Substitutions in a minibinder against segregation and condensation protein A

The target is bacterial segregation and condensation protein A.

Target sequence: MNQQLSYSLEVFEGPLDLLLYLIQQNKVSIYDIPIAEISKQYMEYLEKMKELNLEITSEFVAMAAQLLYIKSRMLLPVNPMVEEEEDPRTELVEKLLEYAKYKAKCLLKGTGAYWEIHDL

Starting binder sequence: MDAVEKLREIFREAREGKLSAADISDEDIDEILSRMPVEEALILLLDFLKYAPELTEEKREIAQRFYKRIAERAQ

A model of the two together, with the target as the first chain:
């Protein structure tokens, strides 16, 4: 579904920034991301970028592929080679938390709190 | 109200100017953070930092106090 002209489209510095926004908008836990819904919203955002003739960098395309991969792993039967049902979302969560730590430090920078941020 | 929802409310009130840094003690912060994973608290703090369109000294102080306590608990 094409979005309307209401283009107060938020600009994100990268795909992890966009994903954190979507996670927070849906008020879901970082430890239980509804991949199907988040992927849908991520792809809708990319379609809006295309409609605005904005360049979609390779980073955004790579993340789209990763989201689809995770989604497919969650829909398929458990792989018999991996008996301890590994959560396919784990690597993504680690990336998101790493980005969140980085971004929080950046946003707090400029008051002398830099040394305290380093300890996180 | 669970700790995640309580922290969301605190940050919403702070963003709206309805809560000052003096309205929440360090003991209140510790109590809230003791009831949730520090990673969840970090995500909520990041949202507060991003959607405070003017990062006033008041909002910066609130954010710094939460961040400090989050960092201490992560160690």
């Amino acid at each position: 579904m094409n979005q309307q002209l209401s283009y107060s489209l938020e600009v994100f510095e990268g795909p992890l920034d966009l994903l954190l926004y979507l996670i927070q908008q849906n008020k879901v836990s970082i430890y239980d991301i509804p991949i199907a819904e988040i992927s849908k919203q991520y792809m809708e955002y990319l379609e809006k970028m295309k409609e605005l003739n904005l360049e979609i960098t390779s980073e955004f395309v790579a993340m789209a592929a990763q989201l689809l991969y995770i989604k497919s792993r969650m829909l398929l039967p458990v792989n018999p080679m991996v008996e301890e049902e590994e959560d396919p979302r784990t690597e993504l969560v680690e990336k998101l938390l790493e980005y969140a730590k980085y971004k929080a430090k950046c946003l707090l920078k400029g008051t002398g709190a830099y040394w305290e941020i380093h300890d996180l | 109200m669970d700790a995640v929802e309580k922290l969301r409310e605190i940050f919403r009130e702070a963003r709206e100017g309805k809560l000052s840094a003096a309205d929440i003690s360090d003991e209140d912060i510790d109590e809230i953070l003791s009831r949730m994973p520090v990673e969840e608290a970090l995500i909520l703090l990041l949202d507060f930092l991003k959607y405070a369109p003017e990062l006033t000294e008041e909002k910066r102080e609130i954010a710094q106090r939460f961040y400090k306590r989050i960092a201490e608990r992560a160690q």

All structures and binding effects here are predictions drawn from modelled interfaces, not measurements.

Step 1. The binder's Arg8 rests against target Lys27, and its Tyr67, on helix 4, lies against target Ala104, Lys105, Leu108 and Ile117. Are p.Arg8Trp and p.Tyr67Arg predicted to make the starting binder stickier?

Result: No, far less sticky in the prediction, so both are dropped. The model finds no reliable placement for the binder. Putting a charge on a largely nonpolar patch may hurt, but the substitutions cannot be judged separately.

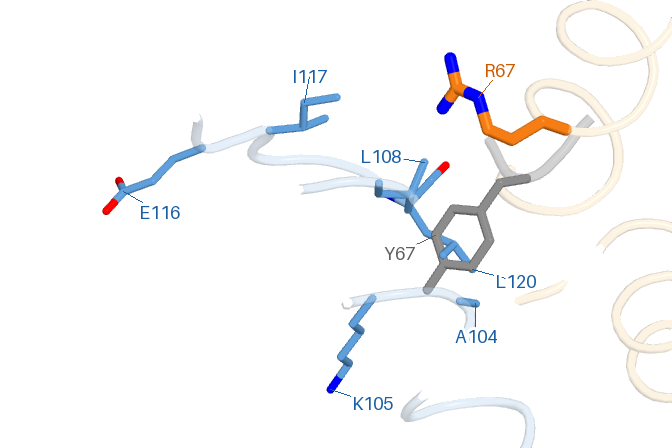
The p.Tyr67Arg site near target Ala104, Lys105, Leu108 and Ile117, with the old side chain gray, the new one orange and target residues blue. Only one of the repeated predictions is pictured each time, with dashes for its possible hydrogen bonds; the text goes by what most predictions agree on, which may be fewer bonds.

Step 2. On binder helix 3, Glu40 hydrogen-bonds to target Ser29 and touches Tyr31, while Asp47 meets target Gln24. On helix 4, Gln64 touches target Ala113. Good or bad for predicted binding: p.Glu40Asp, p.Asp47His and p.Gln64Glu?

Result: Good, by a large margin, and this becomes the best design so far. Asp40 keeps the Ser29 bond and adds one to the backbone of target Ile30. His47 hydrogen-bonds to target Gln24 and lies against Tyr21, and Glu64 touches target Trp115. Binder Ile43 trades target Gln24 and Leu97 for Leu20 and Ile30. A closer fit along helix 3 may explain the gain, though no single substitution can take the credit.

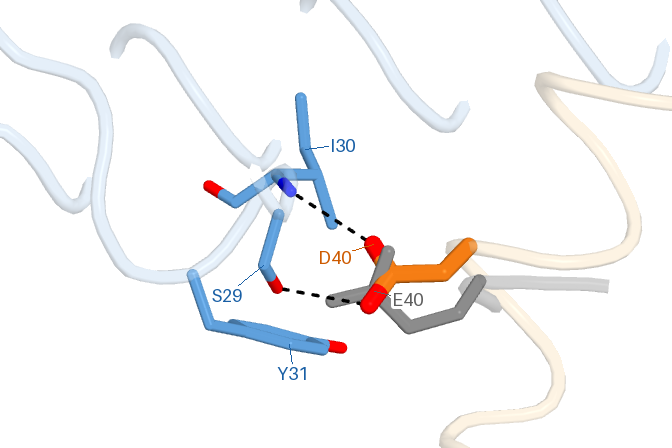
The p.Glu40Asp site with target Ser29, Ile30 and Tyr31.

Step 3. Binder Asp40 bonds to target Ser29 and Ile30, Ile43 sits against target Leu20 and Ile30, and Ile70, on helix 4, touches target Leu120. How would you characterise the predicted effect of p.Asp40Leu, p.Ile43Arg and p.Ile70Trp?

Result: Unfavourable: predicted binding falls far below the best design so far, and the set is discarded. No trustworthy complex emerges. Leucine cannot make side-chain hydrogen bonds, and arginine brings charge to a greasy spot, so either could contribute.

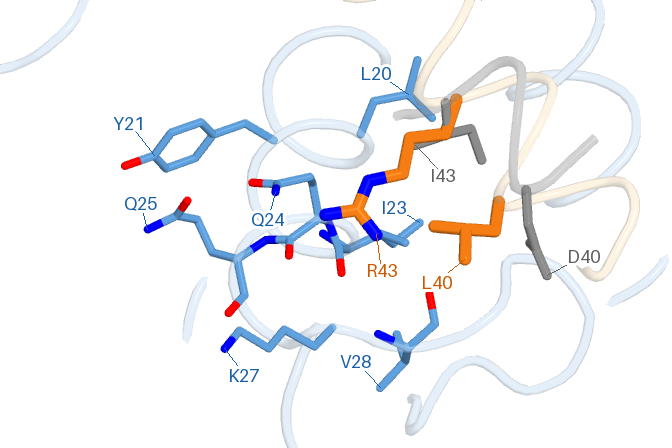
The p.Ile43Arg and p.Asp40Leu sites, laid onto the earlier design's pose, near target Leu20, Tyr21, Gln24 and Val28.

Step 4. Glu58, on binder helix 4, makes no lasting contact with the target. Does p.Glu58Asp make the modelled binder stickier?

Result: No, it is predicted to be less sticky, so Glu58 stays. Aspartate makes no lasting contact either, leaving the interface unable to explain the loss. Its weaker tendency to form a helix is one possible cause.

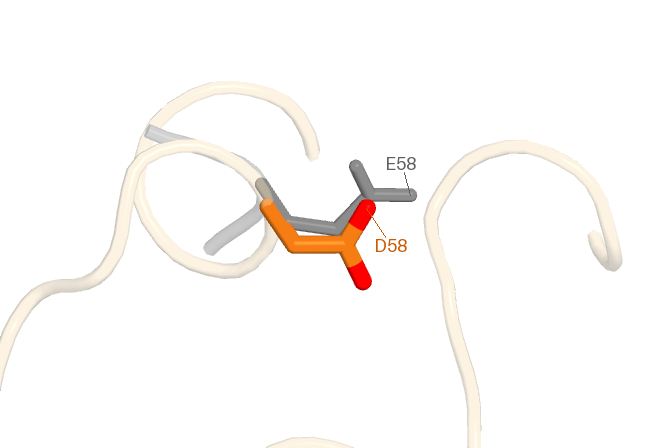
The p.Glu58Asp site, with no target residue close enough to be drawn.

Step 5. Binder Arg8 touches target Lys27, His47 engages target Tyr21 and Gln24, and Leu49, on helix 3, nestles among target Ala104, Leu107 and Leu108. Are p.Arg8Tyr, p.His47Asp and p.Leu49Trp good or bad for predicted binding?

Result: Very bad, and none is kept. The binder's position becomes too uncertain to read contacts. Tryptophan may be too bulky for the leucine's niche, and returning to Asp47 probably forfeits what the histidine ring adds.

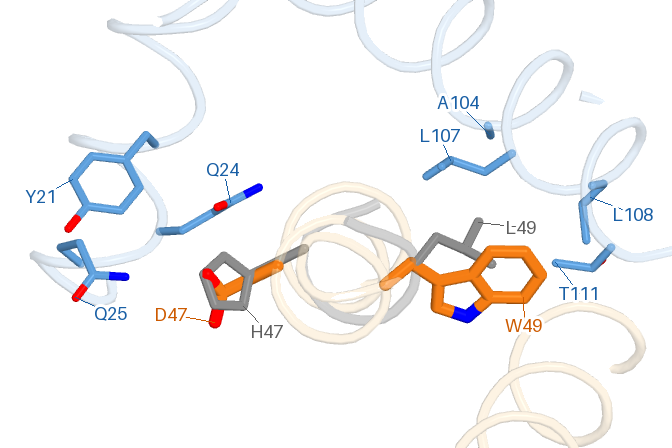
The p.Leu49Trp and p.His47Asp sites with target Tyr21, Gln24, Ala104, Leu107 and Leu108.

Step 6. Lys50, on binder helix 3, forms a salt bridge with target Asp17. What is the expected effect of p.Lys50Glu on binding?

Result: Unfavourable: computed binding suffers greatly, so lysine stays. Glu50 pairs with target Lys103 but places its negative charge beside Asp17, and binder Tyr51 loses its hydrogen bond to target Glu10. The new salt bridge apparently cannot offset the repulsion and the lost bonds.

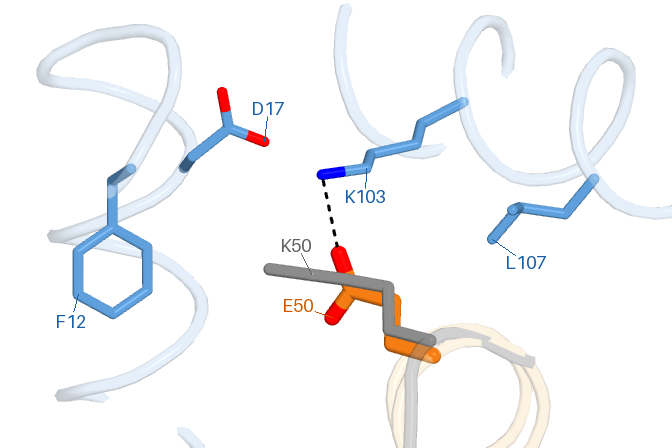
The p.Lys50Glu site with target Phe12, Asp17, Lys103 and Leu107.

Step 7. Binder Asp40 bonds to target Ser29 and Ile30, and Arg60, on helix 4, to the backbone of target Thr111. Binder Tyr67 covers target Ala104, Leu108, Ile117 and Leu120 and bonds to the His118 backbone. Are p.Asp40Asn, p.Arg60Ile and p.Tyr67Arg expected to make the binder stickier?

Result: No, far less sticky in the model, with no dependable docking, and all are set aside. Arg67 also features in step 1, which suggests that the nonpolar patch suits it poorly, but it is accompanied by other substitutions both times.

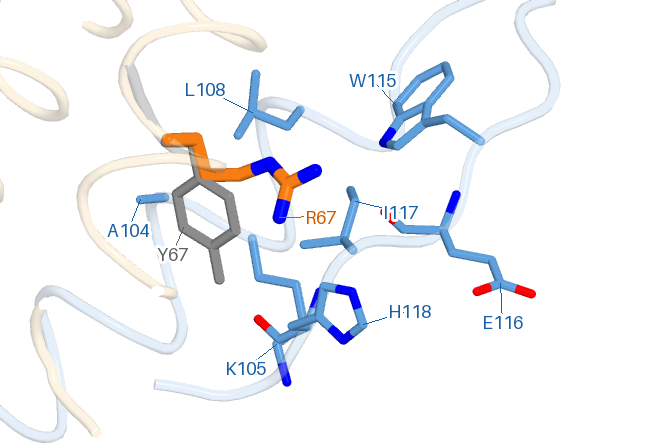
The p.Tyr67Arg site, laid onto the earlier design's pose, near target Ala104, Leu108, Ile117 and His118.

Step 8. On binder helix 3, Glu39 hydrogen-bonds to target Tyr31 and touches Leu97, while Leu46 lies against target Ala100, Lys103 and Ala104. Binder Tyr67 covers the patch around target Leu108. Good or bad for modelled binding: p.Glu39Lys, p.Leu46Phe and p.Tyr67Trp?

Result: Bad, so the best design so far stands. Lys39 reaches target Leu120 but lacks the Tyr31 bond, Phe46 reaches target Leu20 and Tyr99, and Trp67 spreads to target Lys101, Lys105 and Trp115. Meanwhile binder Leu42 leaves target Ala100, Ile43 swaps target Ile30 for Leu97, and Tyr51 loses its bond to target Glu10. The larger side chains may win contacts at their neighbours' expense.

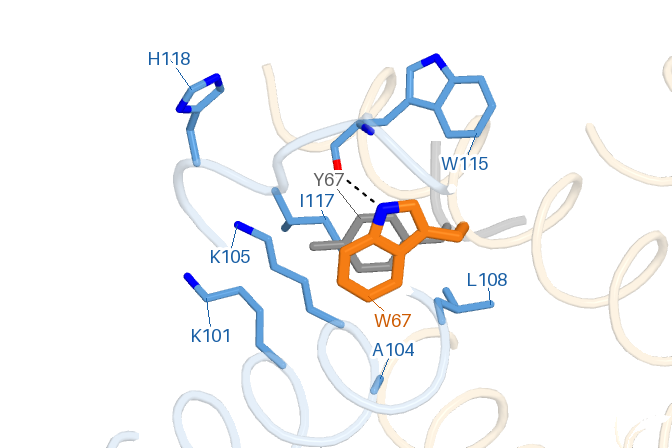
The p.Tyr67Trp site with target Lys101, Ala104, Lys105, Leu108, Trp115 and Ile117.

Step 9. Binder Glu39 lies against target Tyr31 and Leu97, hydrogen-bonding to the tyrosine. How does p.Glu39Ile affect predicted binding?

Result: Unfavourably: predicted binding suffers badly, and Glu39 is retained. The model cannot settle on a bound arrangement. Isoleucine, like the lysine of step 8, lacks the carboxylate that can accept a hydrogen bond from Tyr31, so that bond probably matters.

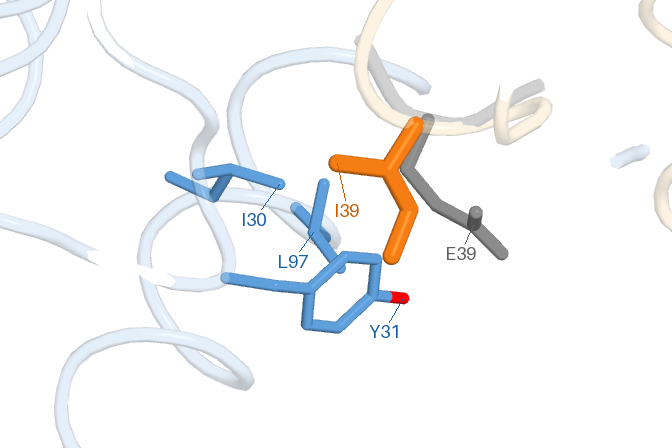
The p.Glu39Ile site, laid onto the earlier design's pose, with target Ile30, Tyr31 and Leu97.

Step 10. Leu49, within binder helix 3, contacts target Ala104, Leu107 and Leu108. Does p.Leu49Pro make the binder stickier in the prediction?

Result: No, it is predicted to be much less sticky, and leucine stays. No convincing binding mode appears. Proline lacks the backbone NH that a helix uses, so it probably distorts helix 3 as well as removing leucine's nonpolar contacts.

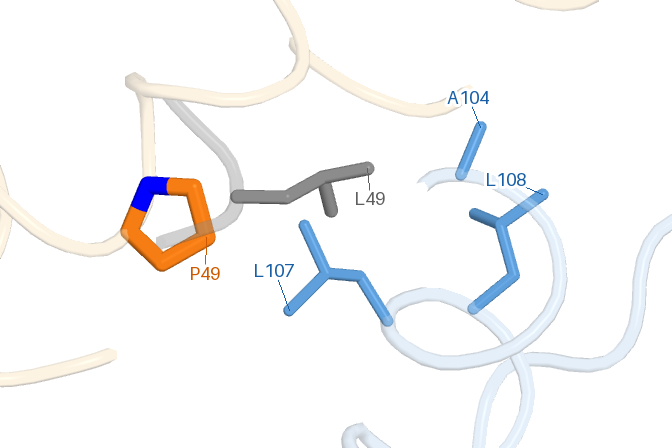
The p.Leu49Pro site with target Ala104, Leu107 and Leu108.

Step 11. Ala74, near the end of binder helix 4, touches target Leu120. Is p.Ala74Leu good or bad for computed binding?

Result: Good, and Leu74 joins the best design so far. It now rests on target Lys101, plausibly because its longer side chain can reach the lysine's hydrocarbon stem. The gain comes even though binder Leu42 loses target Leu120, and binder Tyr67 loses target Ile117 and its bond to His118.

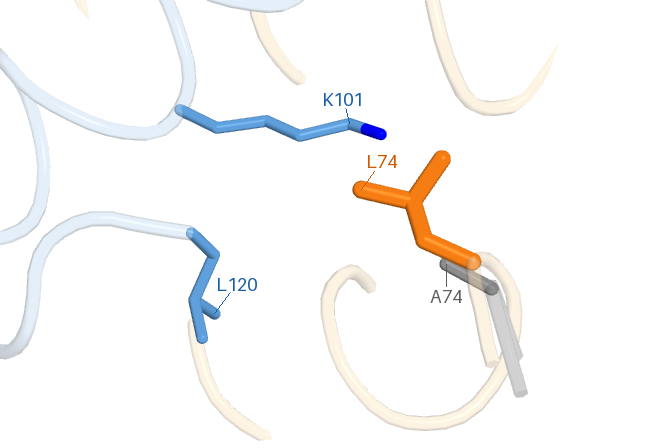
The p.Ala74Leu site with target Lys101 and Leu120.

Step 12. Binder Asp40 hydrogen-bonds to target Ser29 and Ile30, and Lys50 pairs with target Asp17. How would you characterise the modelled effect of p.Asp40Leu with p.Lys50Trp?

Result: Unfavourable: expected binding drops steeply, and neither is adopted. The binder cannot be placed with any certainty. Both substitutions replace a charged partner of the target with a hydrophobic side chain, a likely cause, though their shares are unknown.

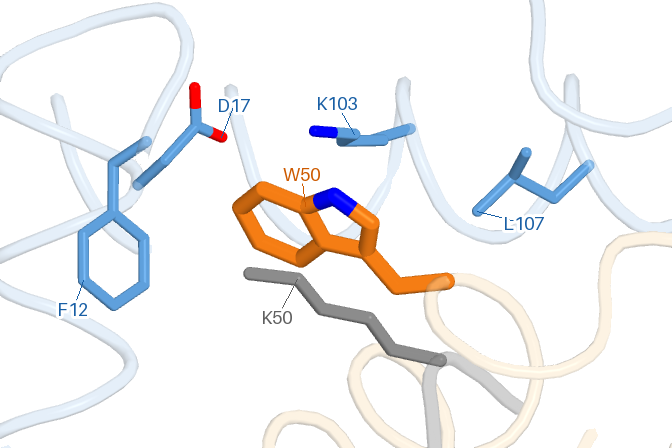
The p.Lys50Trp site with target Phe12, Asp17, Lys103 and Leu107.

Step 13. Binder Arg8 leans on target Lys27, Asp40 holds the target loop at Ser29 and Ile30, and Arg60 now only grazes target Leu108. Are p.Arg8Tyr, p.Asp40Glu and p.Arg60Lys predicted to make the binder stickier?

Result: No, far less sticky by prediction, and the set is dropped. Tyr8 has no stable contact, Glu40 keeps Ser29 but misses the Ile30 backbone, and Lys60 remains marginal. Binder His47 loses its bond to target Gln24 and Leu74 leaves target Lys101, although binder Glu64 and Tyr67 gain target Leu108 and Lys101 respectively. Together with step 2, this hints that the shorter aspartate fits the loop better, without isolating it.

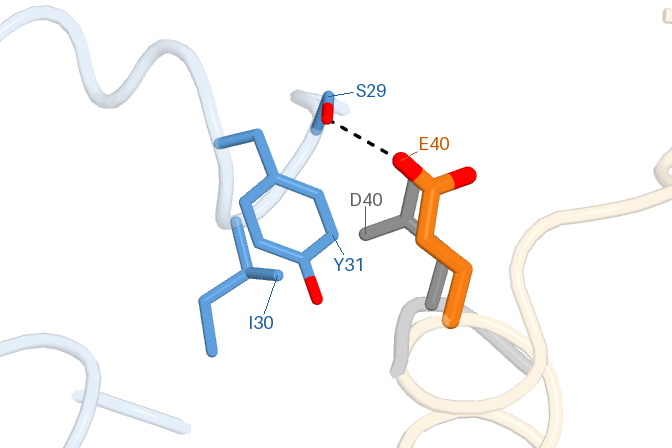
The p.Asp40Glu site with target Ser29, Ile30 and Tyr31.

Step 14. Binder Lys50 sets its positive charge against target Asp17. Good or bad for predicted binding: p.Lys50Asp?

Result: Bad, by a wide margin, so Lys50 remains. Like glutamate, Asp50 bridges to target Lys103 while sitting close to Asp17. Binder His47 loses its bond to target Gln24, and Tyr51 no longer lies against target Glu10. Acids of either length fare poorly, which points to charge as the problem.

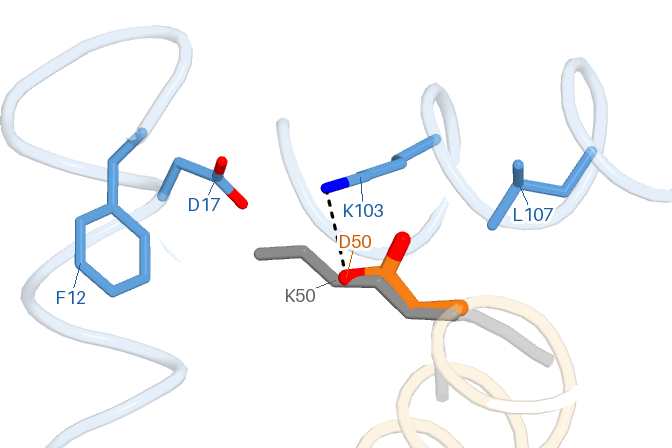
The p.Lys50Asp site with target Phe12, Asp17, Lys103 and Leu107.

Step 15. Binder Glu39 bonds to target Tyr31, and Lys50 bridges to target Asp17. What effect are p.Glu39Val and p.Lys50Tyr expected to have on binding?

Result: Unfavourable: modelled binding suffers heavily, and both are discarded. Val39 touches target Ile30, Tyr31 and Leu97, and Tyr50 touches target Lys103 and Leu107. The Tyr31 bond and the salt bridge are gone, as is the bond from binder His47 to target Gln24. Nonpolar contact seems a poor replacement for these polar pairings.

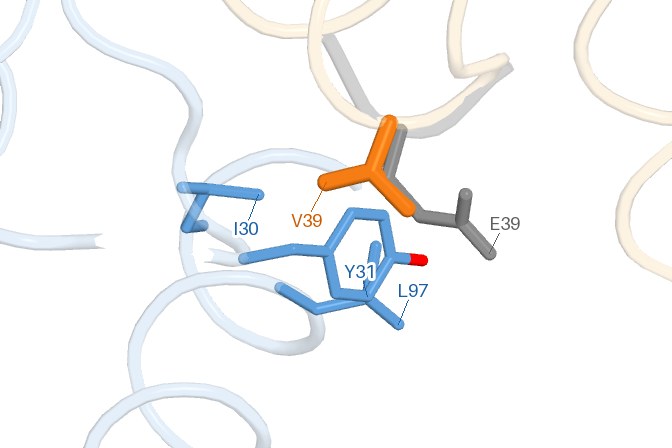
The p.Glu39Val site with target Ile30, Tyr31 and Leu97.

Step 16. Along binder helix 3, Ile43 meets target Leu20 and Ile30, Leu46 meets target Ala100, Lys103 and Ala104, and Leu49 meets target Ala104, Leu107 and Leu108. Do p.Ile43Leu, p.Leu46Ile and p.Leu49Trp make the modelled binder stickier?

Result: No, it is computed to be far less sticky, and none is carried forward. Leu43 and Ile46 keep the same partners, but Trp49 only brushes Leu107. Binder His47 and Tyr51 lose their bonds to target Gln24 and Glu10. An ill-fitting tryptophan would agree with step 5, though altered branching at the other positions may also matter.

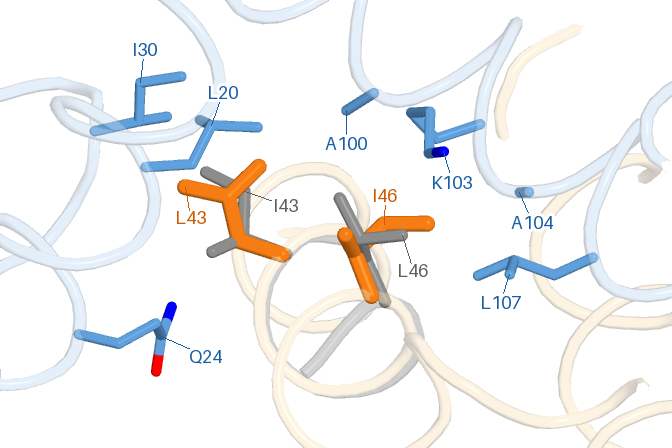
The p.Leu46Ile and p.Ile43Leu sites with target Leu20, Ile30, Ala100, Lys103 and Ala104.

Step 17. In the binder's loops, Gly17 has no persistent target contact and Pro37 touches target Tyr31. Are p.Gly17Asp and p.Pro37Val good or bad for predicted binding?

Result: Good, and both are kept. The binder's new Asp17 likewise has no persistent contact, Val37 still touches Tyr31, and binder Glu64 gains target Leu108. These small changes do not clearly explain the improvement, which might instead reflect altered loop shape or flexibility.

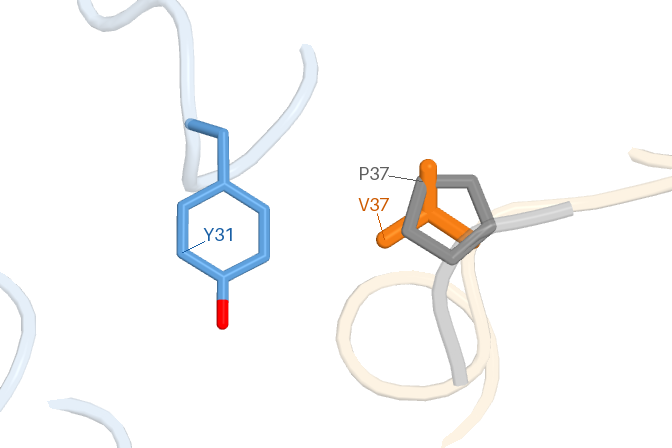
The p.Pro37Val site with target Tyr31.

The best design overall comes from step 17 and carries p.Gly17Asp, p.Pro37Val, p.Glu40Asp, p.Asp47His, p.Gln64Glu and p.Ala74Leu. It is predicted to bind far better than the starting binder, and its interface is modelled with confidence.

Final binder sequence: MDAVEKLREIFREAREDKLSAADISDEDIDEILSRMVVEDALILLLHFLKYAPELTEEKREIAERFYKRIAERLQ

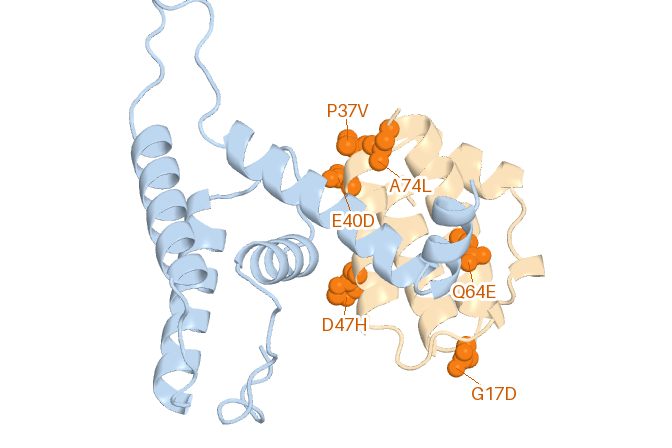
The whole final complex, with the target pale blue, the binder pale orange and side chains that differ from the start as orange spheres.

What does this target want from a binder? The predictions favour a helix 3 with a stripe of medium-sized aliphatic side chains: Leu42, Leu46 and Leu49 against the target helix from Ala100 to Leu108, and Ile43 against target Leu20 and Ile30. Around that stripe they favour matched polar partners. The clearest cases are a positive Lys50 for target Asp17 and a hydrogen-bonding Glu39 for target Tyr31. A short Asp40 for target Ser29 and Ile30, and His47 for target Gln24, are supported only by combined substitutions. Binder Tyr51, never varied, bonds to target Glu10.

On helix 4, the favoured design sets Tyr67 against target Ala104, Lys105 and Leu108, and Leu74 against target Lys101. The predictions argue against an acid at binder position 50, isoleucine at 39, proline at 49 and, away from the interface, aspartate at 58. Less directly, they also disfavour tryptophan at 49, leucine at 40, arginine at 43 or 67, and aromatic replacements for Arg8. Across these steps, they favour preserving the polar pairings over adding bulk that disturbs them.